Reading a nanobody interface on ribonuclease P protein

The surface this nanobody covers lies along the final helix of its target and spills onto the neighbouring strands. The target is the ribonuclease P protein component from a Paceibacterota bacterium.

Target sequence: MLPKPKRLTKDDFKGIKPRIIFRGSFVDVAALYTPNTTLSRFSCVIAKKRIKKAVERNRIKRKVYHALKMYIPEKNYIVVIYPKITILSTSYTQISNEIKLAFATL

Starting nanobody: QVQLQESGGGLVQAGGSLRLSCAASGSSLSLYNVGWYRQAPGKQRELVAVINSRETAYADSVKGRFTISRDNAKNTVYLQMDSLRPEDTAVYYCNAVSPVNRELSYWGQGTQVTVSS

This is the structural model for those sequences.
């Protein structure tokens, strides 16, 4: 997983609304360009009412963060990943491919 | 400042092939991330394939059937579409986005692909 300095904090979210740049089968990806060579930061947002078990939410987040580590641009972006319910029945390879595709546009 | 023109669409039987072209003027496509998008009636536009300076990437729905490529001498990006299916029917658009200034984003007018059963 990426180190804590690269995760979004609550203050990082204030006044900043990343736009959806990719709509996939398993994830939607929102991004905001943040110039001046700042380290990219990220979050994976899963509503508790969508996936109630914390163990499942954490398992999904670990898969998403592992794929993010491979493809996220090092600098200049705030990225938010929104898993869809379909992610519960997908392989890591499918998730990784969608994340790769989304980030190839950046 | 960059102008994109798609061509190569048409009517084709299921199982057939088409090659789409995205020709550019005004700047070299080698400076851009180039993607092919498609939009079927009543559906949201979806990214199909992208080529940037390091790699290519594809949507799962087309992986193994479609191939994106670039010919810098002709300033053209191609989408080779093999084993076409009726669900590939859509208007296909190319898009060029500068990786250093994402406000520099250009779209072509689109080319219709229709796959009959």
């Amino acid at each position: 997983m990426l180190p804590k300095p690269k995760r979004l904090t609550k203050d990082d979210f204030k006044g900043i609304k990343p736009r959806i740049i990719f709509r996939g089968s398993f994830v939607d990806v929102a991004a905001l360009y943040t110039p001046n060579t700042t380290l990219s930061r990220f979050s994976c947002v899963i509503a508790k009412k969508r996936i109630k078990k914390a163990v499942e939410r954490n398992r999904i987040k670990r898969k998403v963060y592992h794929a993010l580590k491979m493809y996220i641009p090092e600098k200049n972006y705030i990225v938010v990943i929104y898993p869809k319910i379909t992610i519960l029945s997908t392989s890591y390879t499918q998730i990784s491919n969608e994340i790769k595709l989304a980030f190839a546009t950046l | 400042q960059v102008q994109l023109q798609e061509s190569g669409g048409g009517l084709v039987q299921a199982g057939g092939s088409l090659r789409l072209s995205c020709a550019a003027s005004g700047s070299s496509l080698s400076l851009y991330n180039v993607g092919w998008y498609r939009q079927a009636p009543g559906k949201q536009r979806e990214l199909v394939a992208v080529i940037n300076s390091r790699e290519t990437a594809y949507a799962d729905s087309v992986k193994g059937r479609f191939t994106i490529s670039r010919d810098n001498a002709k300033n053209t990006v191609y989408l080779q579409m093999d084993s076409l299916r009726p669900e590939d029917t859509a208007v296909y658009y190319c898009n060029a986005v500068s990786p250093v200034n994402r406000e520099l984003s250009y779209w072509g007018q689109g080319t219709q692909v229709t796959v009959s059963s």

Numbering runs sequentially along each chain and follows no antibody scheme. At the start, the binder's CDR2 and nearby framework lie against the target's helix from Asn97 to Thr105, while CDR1 and CDR3 reach the terminal Leu106. All structures and effects here come from computation, and none from experiment. Each variant is compared with its parent, the best design up to that point.

1. Is binding gained or reduced with Val50Phe, Glu55Ser and Tyr58Thr in CDR2? Result: predicted binding is greatly reduced, and the parent stays. In the parent, Val50 rests on the target's Ala104 and Thr105, Glu55 forms a salt bridge with its Lys100, and the Tyr58 backbone hydrogen-bonds to its Asn97. The variant has no reliable pose. Crowding by phenylalanine or loss of the charge pair could be responsible, but the mutations cannot be separated.

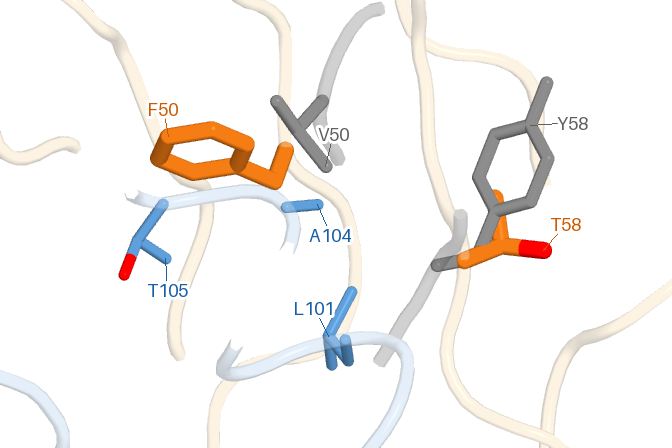
Val50Phe and Tyr58Thr near target Leu101, Ala104 and Thr105, with old side chains gray, new ones orange and target residues blue. Throughout, dashed lines are the polar contacts of just the one model drawn; some don't hold up in repeat predictions, and the text doesn't count them.

2. Do Ser53Arg in CDR2 and Val97Trp and Arg102Phe in CDR3 undermine what the parent already does well? Result: no, they are predicted to build on it greatly, and all are carried forward. Arg102 lay against the target's Tyr77 and Leu106 and hydrogen-bonded to its Thr105 backbone. Phe102 keeps that packing and adds the target's Arg19, Ile21, Ala31 and Leu32, a largely nonpolar patch that should suit an aromatic ring. Trp97 packs against Thr105 and bonds to its backbone, where valine had no lasting contact. Position 53 has none before or after. This variant alone cannot apportion the credit.

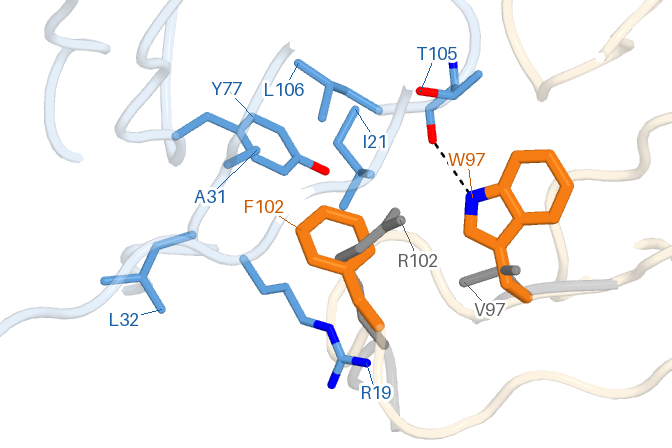
Arg102Phe and Val97Trp with target Ile21, Ala31, Leu32, Tyr77, Thr105 and Leu106, the old binder overlaid on the new pose.

3. Is Trp97Arg in CDR3 deleterious to binding? Result: no, it is predicted to be advantageous, and the variant becomes the parent. Arginine keeps the hydrogen bond to the target's Thr105 backbone, adds bonds to the Thr105 side chain and Ile21 backbone, and packs against Ile21. Its reach and multiple donors probably let it span helix and strand. The gain comes although the binder's Arg54 loses a bond to the target's Leu106 backbone.

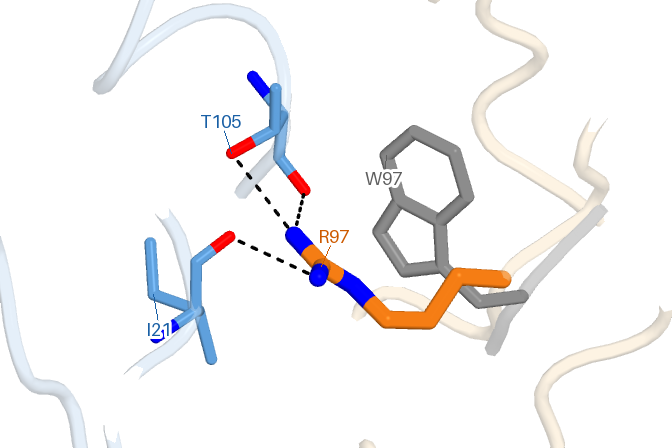
Trp97Arg beside target Ile21 and Thr105.

4. Do Arg54Lys in CDR2 and Ser105Asn in CDR3 confer improved recognition of the target? Result: yes, predicted recognition improves, and both are kept. Arg54 only grazed the target's Phe103 and Leu106, whereas Lys54 packs against its loop residue Glu74 and forms a salt bridge. The binder's Arg53 now pairs with Glu74 too, and its Val100 settles against the target's Lys75. Binder position 105 makes no consistent contact in either form, so the charge pairing is the likelier cause, though it is not isolated.

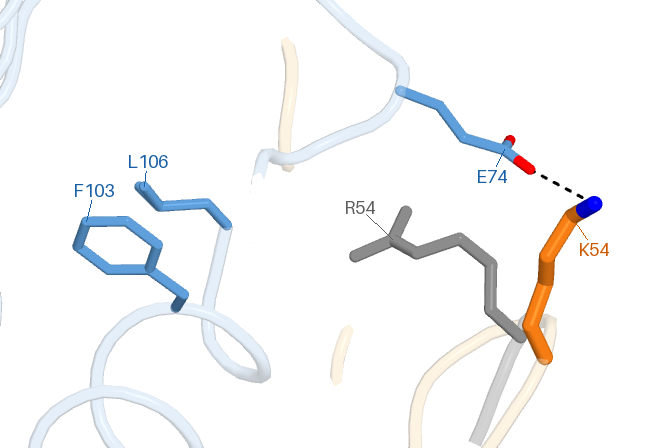
Arg54Lys with target Glu74, Phe103 and Leu106.

5. Is binding gained or reduced with Ala57Trp in CDR2? Result: the prediction is a large reduction, so alanine stays. Ala57 sits against Leu101 on the target's helix, and with tryptophan there the complex cannot be modelled with confidence. The likely reason is that the chains lie too close here to admit a large ring.

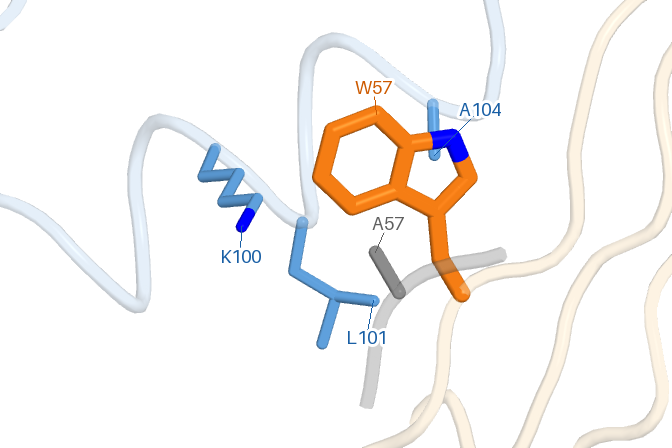
Ala57Trp facing target Lys100, Leu101 and Ala104.

6. Does Pro99Lys in CDR3 undermine the parent's hold on the target? Result: yes, it is predicted to weaken it, and the parent stays. Like proline, lysine packs on the target's Lys75 and bonds through its backbone to Tyr77, so the local contacts do not explain the drop. Elsewhere, the binder's Phe102 leaves the target's Arg19. Proline may help by holding the loop in shape.

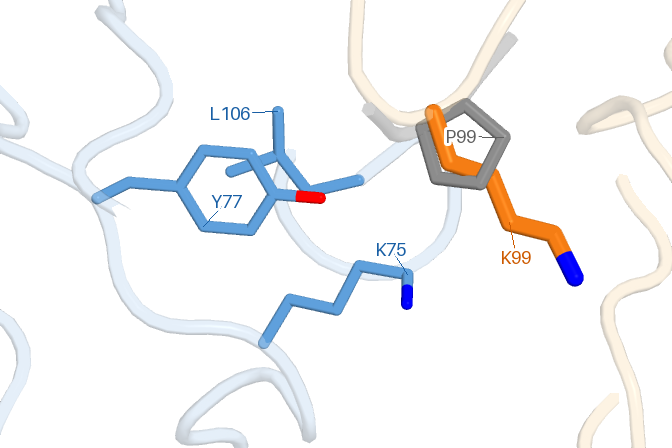
Pro99Lys near target Lys75, Tyr77 and Leu106.

7. Are Arg97Val and Phe102Arg, which restore the starting CDR3 residues, deleterious to binding? Result: yes, strongly so in the prediction, and neither is kept. Valine gives up the bonds to the target's Ile21 and Thr105. Arg102 bonds to the Thr105 backbone but abandons the patch that phenylalanine covered. The binder's Glu55 regains its salt bridge to the target's Lys100, while its Arg53 loses the one to Glu74, suggesting that the whole nanobody shifts.

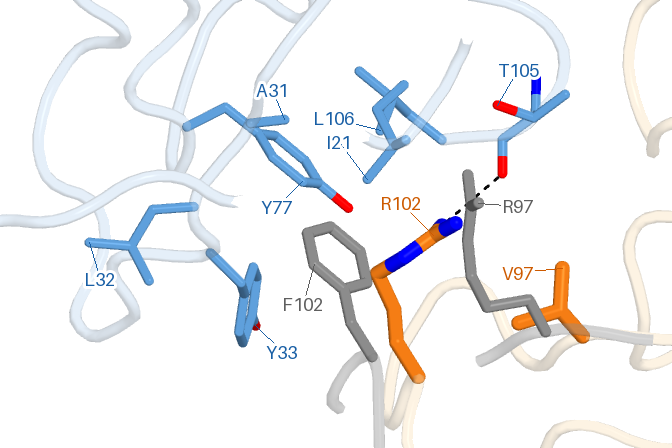
Phe102Arg and Arg97Val among target Ile21, Ala31, Leu32, Tyr77, Thr105 and Leu106.

8. Do Val50Glu in CDR2 and Glu103His in CDR3 confer improved recognition? Result: no, predicted recognition is far worse, and the parent stays. No dependable pose emerges. Val50 had packed on the target's Ala104 and Thr105, while Glu103 only brushed its Arg19. Burying a charge against the helix is the more plausible problem, although histidine may contribute.

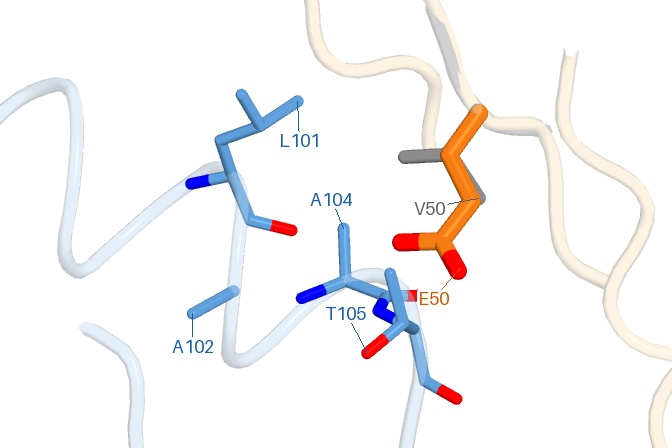
Val50Glu near target Leu101, Ala104 and Thr105, the variant overlaid on the parent's pose.

9. Is binding gained or reduced with Arg53Leu in CDR2 and Pro99Tyr in CDR3? Result: predicted binding falls sharply, and both are dropped. Leucine cannot replace the salt bridge to the target's Glu74. Tyr99 keeps the backbone bond to the target's Tyr77 but loses proline's packing on Lys75. The binder's Arg97 also releases the target's Ile21 backbone, so the disturbance seems to spread beyond the mutated sites.

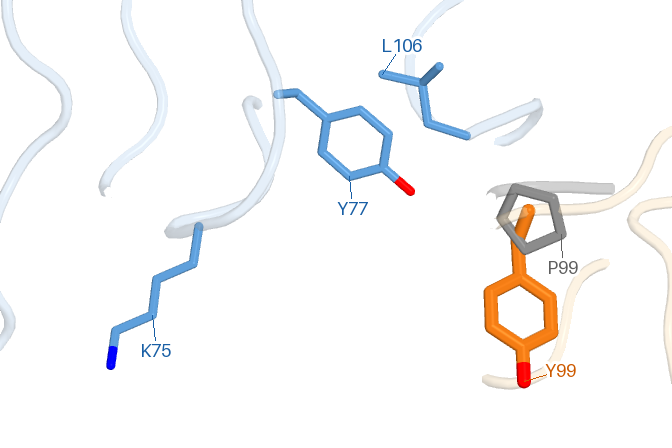
Pro99Tyr beside target Lys75, Tyr77 and Leu106.

10. Does Phe102Arg on its own undermine what the parent does well? Result: yes, severely in the model, so phenylalanine stays. Arginine packs on the target's Tyr33 and hydrogen-bonds to Tyr77, but no longer covers Ile21, Ala31, Leu32 or Leu106. The binder's Arg53 also loses its salt bridge to Glu74. This single mutation shows that Phe102 matters in its own right, probably because a charged side chain fits the nonpolar patch poorly.

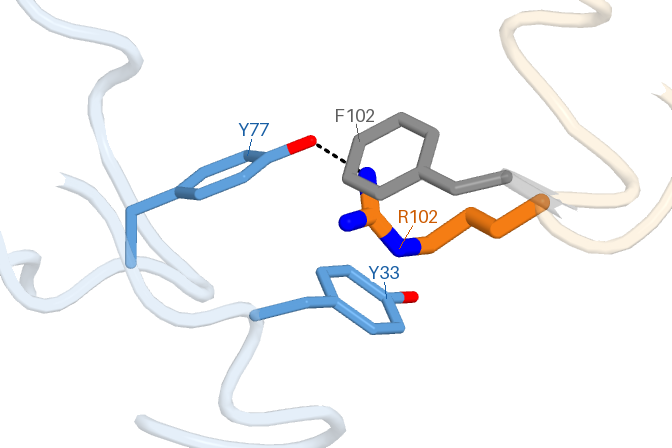
Phe102Arg with target Tyr33 and Tyr77, the old binder overlaid on the new pose.

11. Are Val100Pro and Phe102Tyr in CDR3 deleterious to binding? Result: yes, they are predicted to be highly deleterious, and the parent stays. Pro100 keeps valine's contact with the target's Tyr33 but not with Lys75. Tyr102 covers much the same patch as phenylalanine, trading Arg19 for Tyr33 and adding a bond to the Ala31 backbone. However, the binder's Arg53 loses Glu74 and its Arg97 loses the Ile21 backbone. Either the hydroxyl or the proline could be displacing the loop.

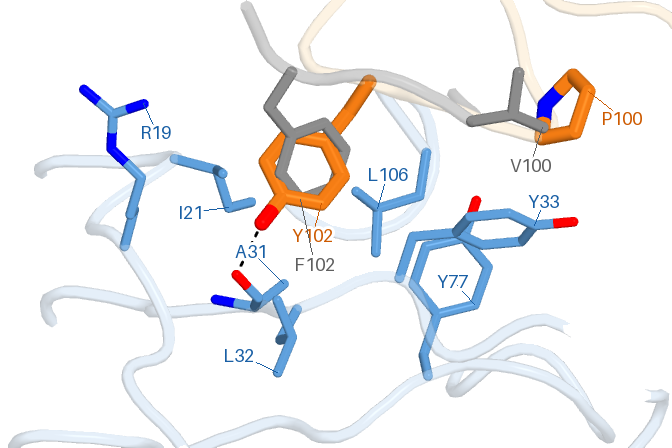
Phe102Tyr and Val100Pro among target Arg19, Ile21, Ala31, Leu32, Tyr33, Tyr77 and Leu106.

12. Do Lys54Pro in CDR2 and Val100Arg in CDR3 confer improved recognition? Result: no, predicted recognition worsens, and neither is kept. Proline gives up lysine's salt bridge to the target's Glu74, and the neighbouring Arg53 loses its own. Arg100 still touches the target's Tyr33 but leaves Lys75, whose like charge may repel it. Both mutations loosen contact with the same target loop, and either could account for the decline.

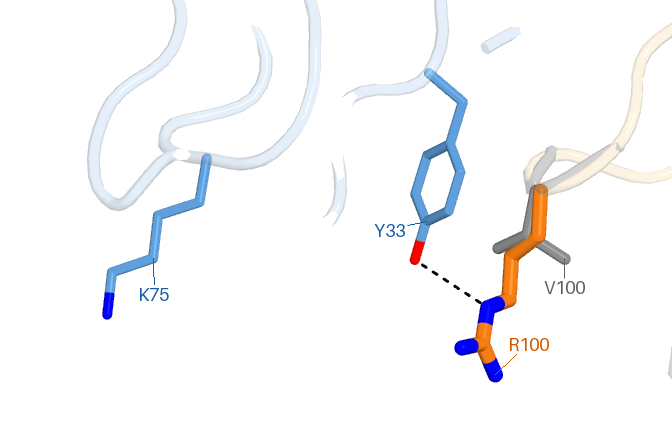
Val100Arg near target Tyr33 and Lys75.

13. Is binding gained or reduced with Arg53Phe in CDR2? Result: reduced, by prediction, so arginine stays. Phenylalanine finds no stable contact in place of the salt bridge to the target's Glu74. The binder's Lys54 and Val100 also stop packing on Glu74 and Lys75, respectively. Here the mutation stands alone, which supports the idea that a positive charge at 53 helps secure this loop.

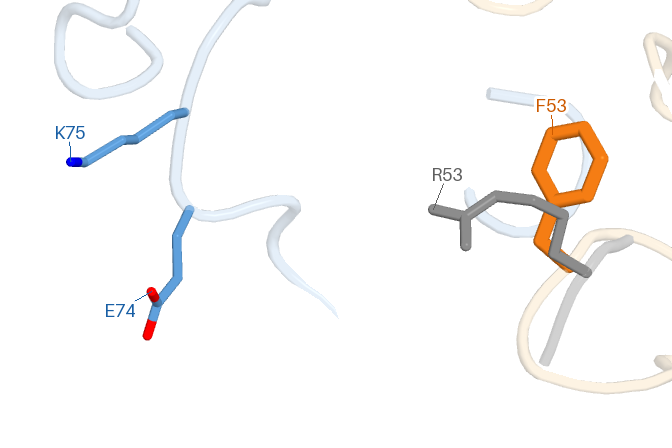
Arg53Phe beside target Glu74 and Lys75.

14. Do Asn33Val in CDR1 and Phe102Ser in CDR3 undermine the parent's interface? Result: yes, the predicted loss is large, and the parent stays. Asn33 hydrogen-bonds to the backbone of the target's Thr105 and Leu106, whereas valine can only pack on Thr105. Ser102 loses all of phenylalanine's contacts, presumably because it is too small and polar for the patch. The cost of losing the asparagine alone remains unknown.

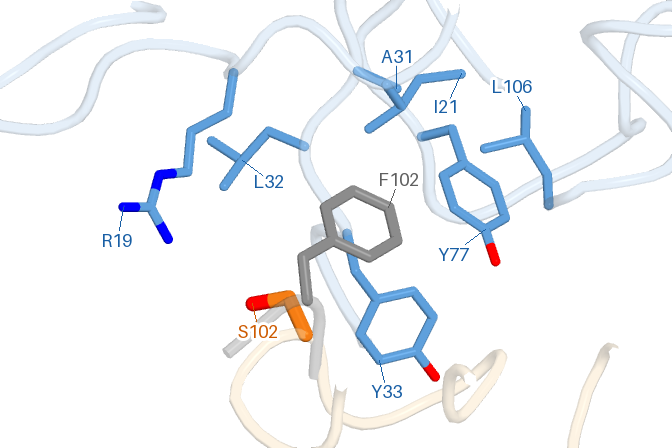
Phe102Ser among target Arg19, Ile21, Ala31, Leu32, Tyr77 and Leu106.

15. Are Ala57Leu and Tyr58Trp in CDR2 deleterious to binding? Result: yes, markedly so in the prediction, and both are dropped. Leu57 touches more of the target's helix than alanine does, adding Lys100 and Ala104 to Leu101. Yet Trp58 loses the backbone bond to the target's Asn97 and merely skims Leu101, and the binder's Arg53 parts from Glu74. The added bulk may lever the nanobody out of position.

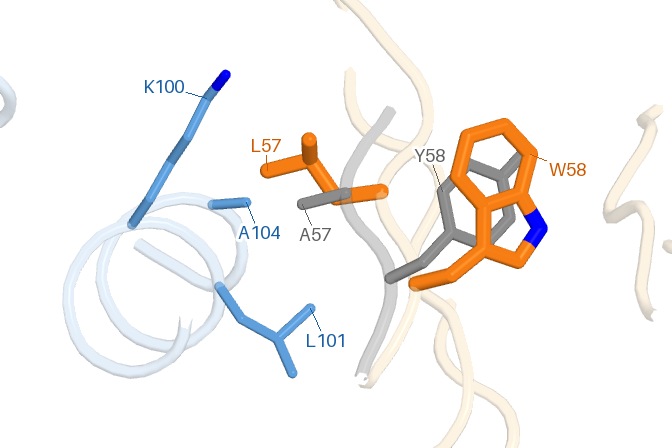
Ala57Leu and Tyr58Trp facing target Lys100, Leu101 and Ala104.

16. Does Val100Ile in CDR3 confer improved recognition? Result: no, predicted recognition is essentially unaffected, and valine is retained. Isoleucine packs on the target's Tyr33 and Lys75 just as valine does. The site appears to tolerate a slightly longer branched, nonpolar side chain without rewarding it.

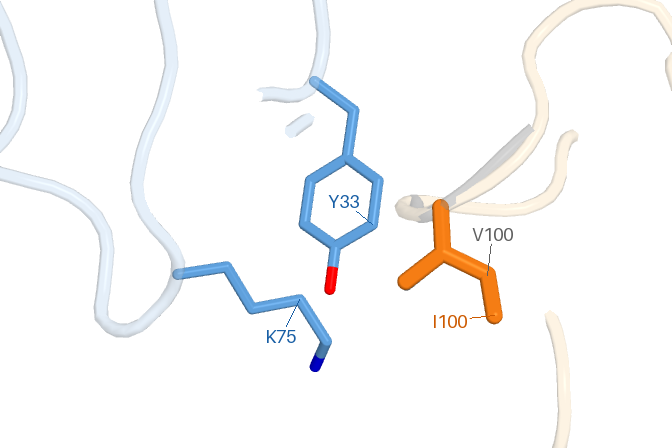
Val100Ile beside target Tyr33 and Lys75.

17. Is binding gained or reduced with Ala57Ile in CDR2? Result: predicted binding is much reduced, and the parent stays. Isoleucine extends alanine's contact with the target's Leu101 to Lys100 and Ala104, and the binder's Gln44 gains a bond to the target's Arg23 backbone. But the binder's Tyr58 loses its bond to Asn97, and its Arg53 loses Glu74. As with tryptophan and leucine, size is the likely problem: more contact at one spot can cost the fit elsewhere.

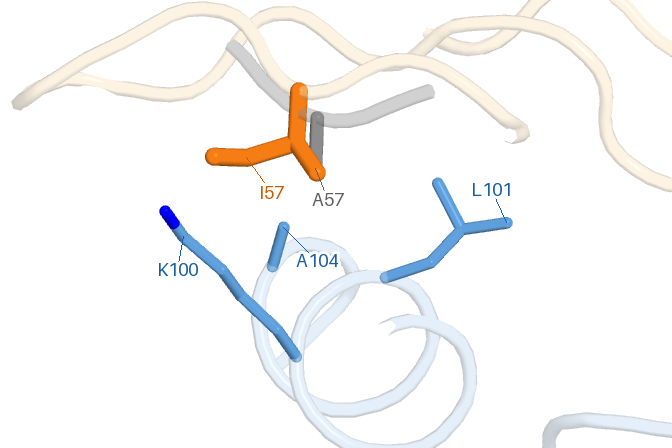
Ala57Ile facing target Lys100, Leu101 and Ala104.

The best design overall is variant 4, which carries Ser53Arg, Arg54Lys, Val97Arg, Arg102Phe and Ser105Asn. It is predicted to bind far better than the starting nanobody, and its interface is modelled with confidence.

Final nanobody: QVQLQESGGGLVQAGGSLRLSCAASGSSLSLYNVGWYRQAPGKQRELVAVINRKETAYADSVKGRFTISRDNAKNTVYLQMDSLRPEDTAVYYCNARSPVNFELNYWGQGTQVTVSS

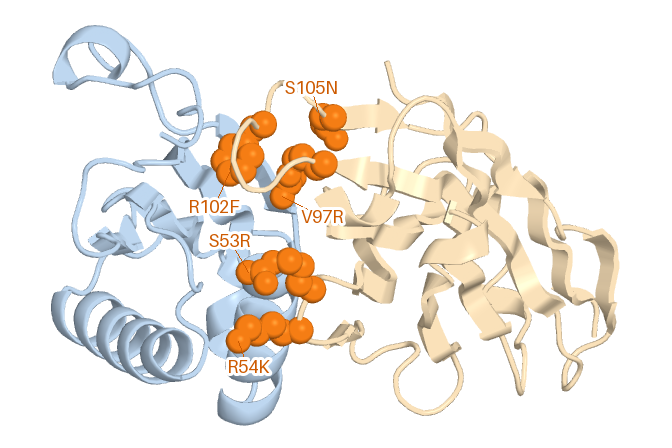
The final complex, with the target pale blue, the binder pale orange and side chains that differ from the start as orange spheres.

What does this target want from a binder? In CDR3, the predictions favor phenylalanine at 102, covering the patch around the target's Ile21, Ala31, Leu32, Tyr77 and Leu106, and arginine at 97, linking its Ile21 and Thr105. They favor proline at 99 and valine or isoleucine at 100, against the target's Lys75. In CDR2, they favor Arg53 and Lys54 facing the target's Glu74, and a very small side chain at 57 against the helix.

The rest of the modelled interface is less directly tested. The binder's Val50 and framework Leu47 supply nonpolar packing on the helix, its Asn33 and Asn52 bond to the backbone at the target's end, and its Tyr58 backbone, Asp60 and Lys63 bond to the target's Asn97. The predictions argue against bulk at 57, arginine at 102 and loss of the positive charge at 53. From combined mutations only, they also caution against a large or charged residue at 50 and against serine or tyrosine at 102.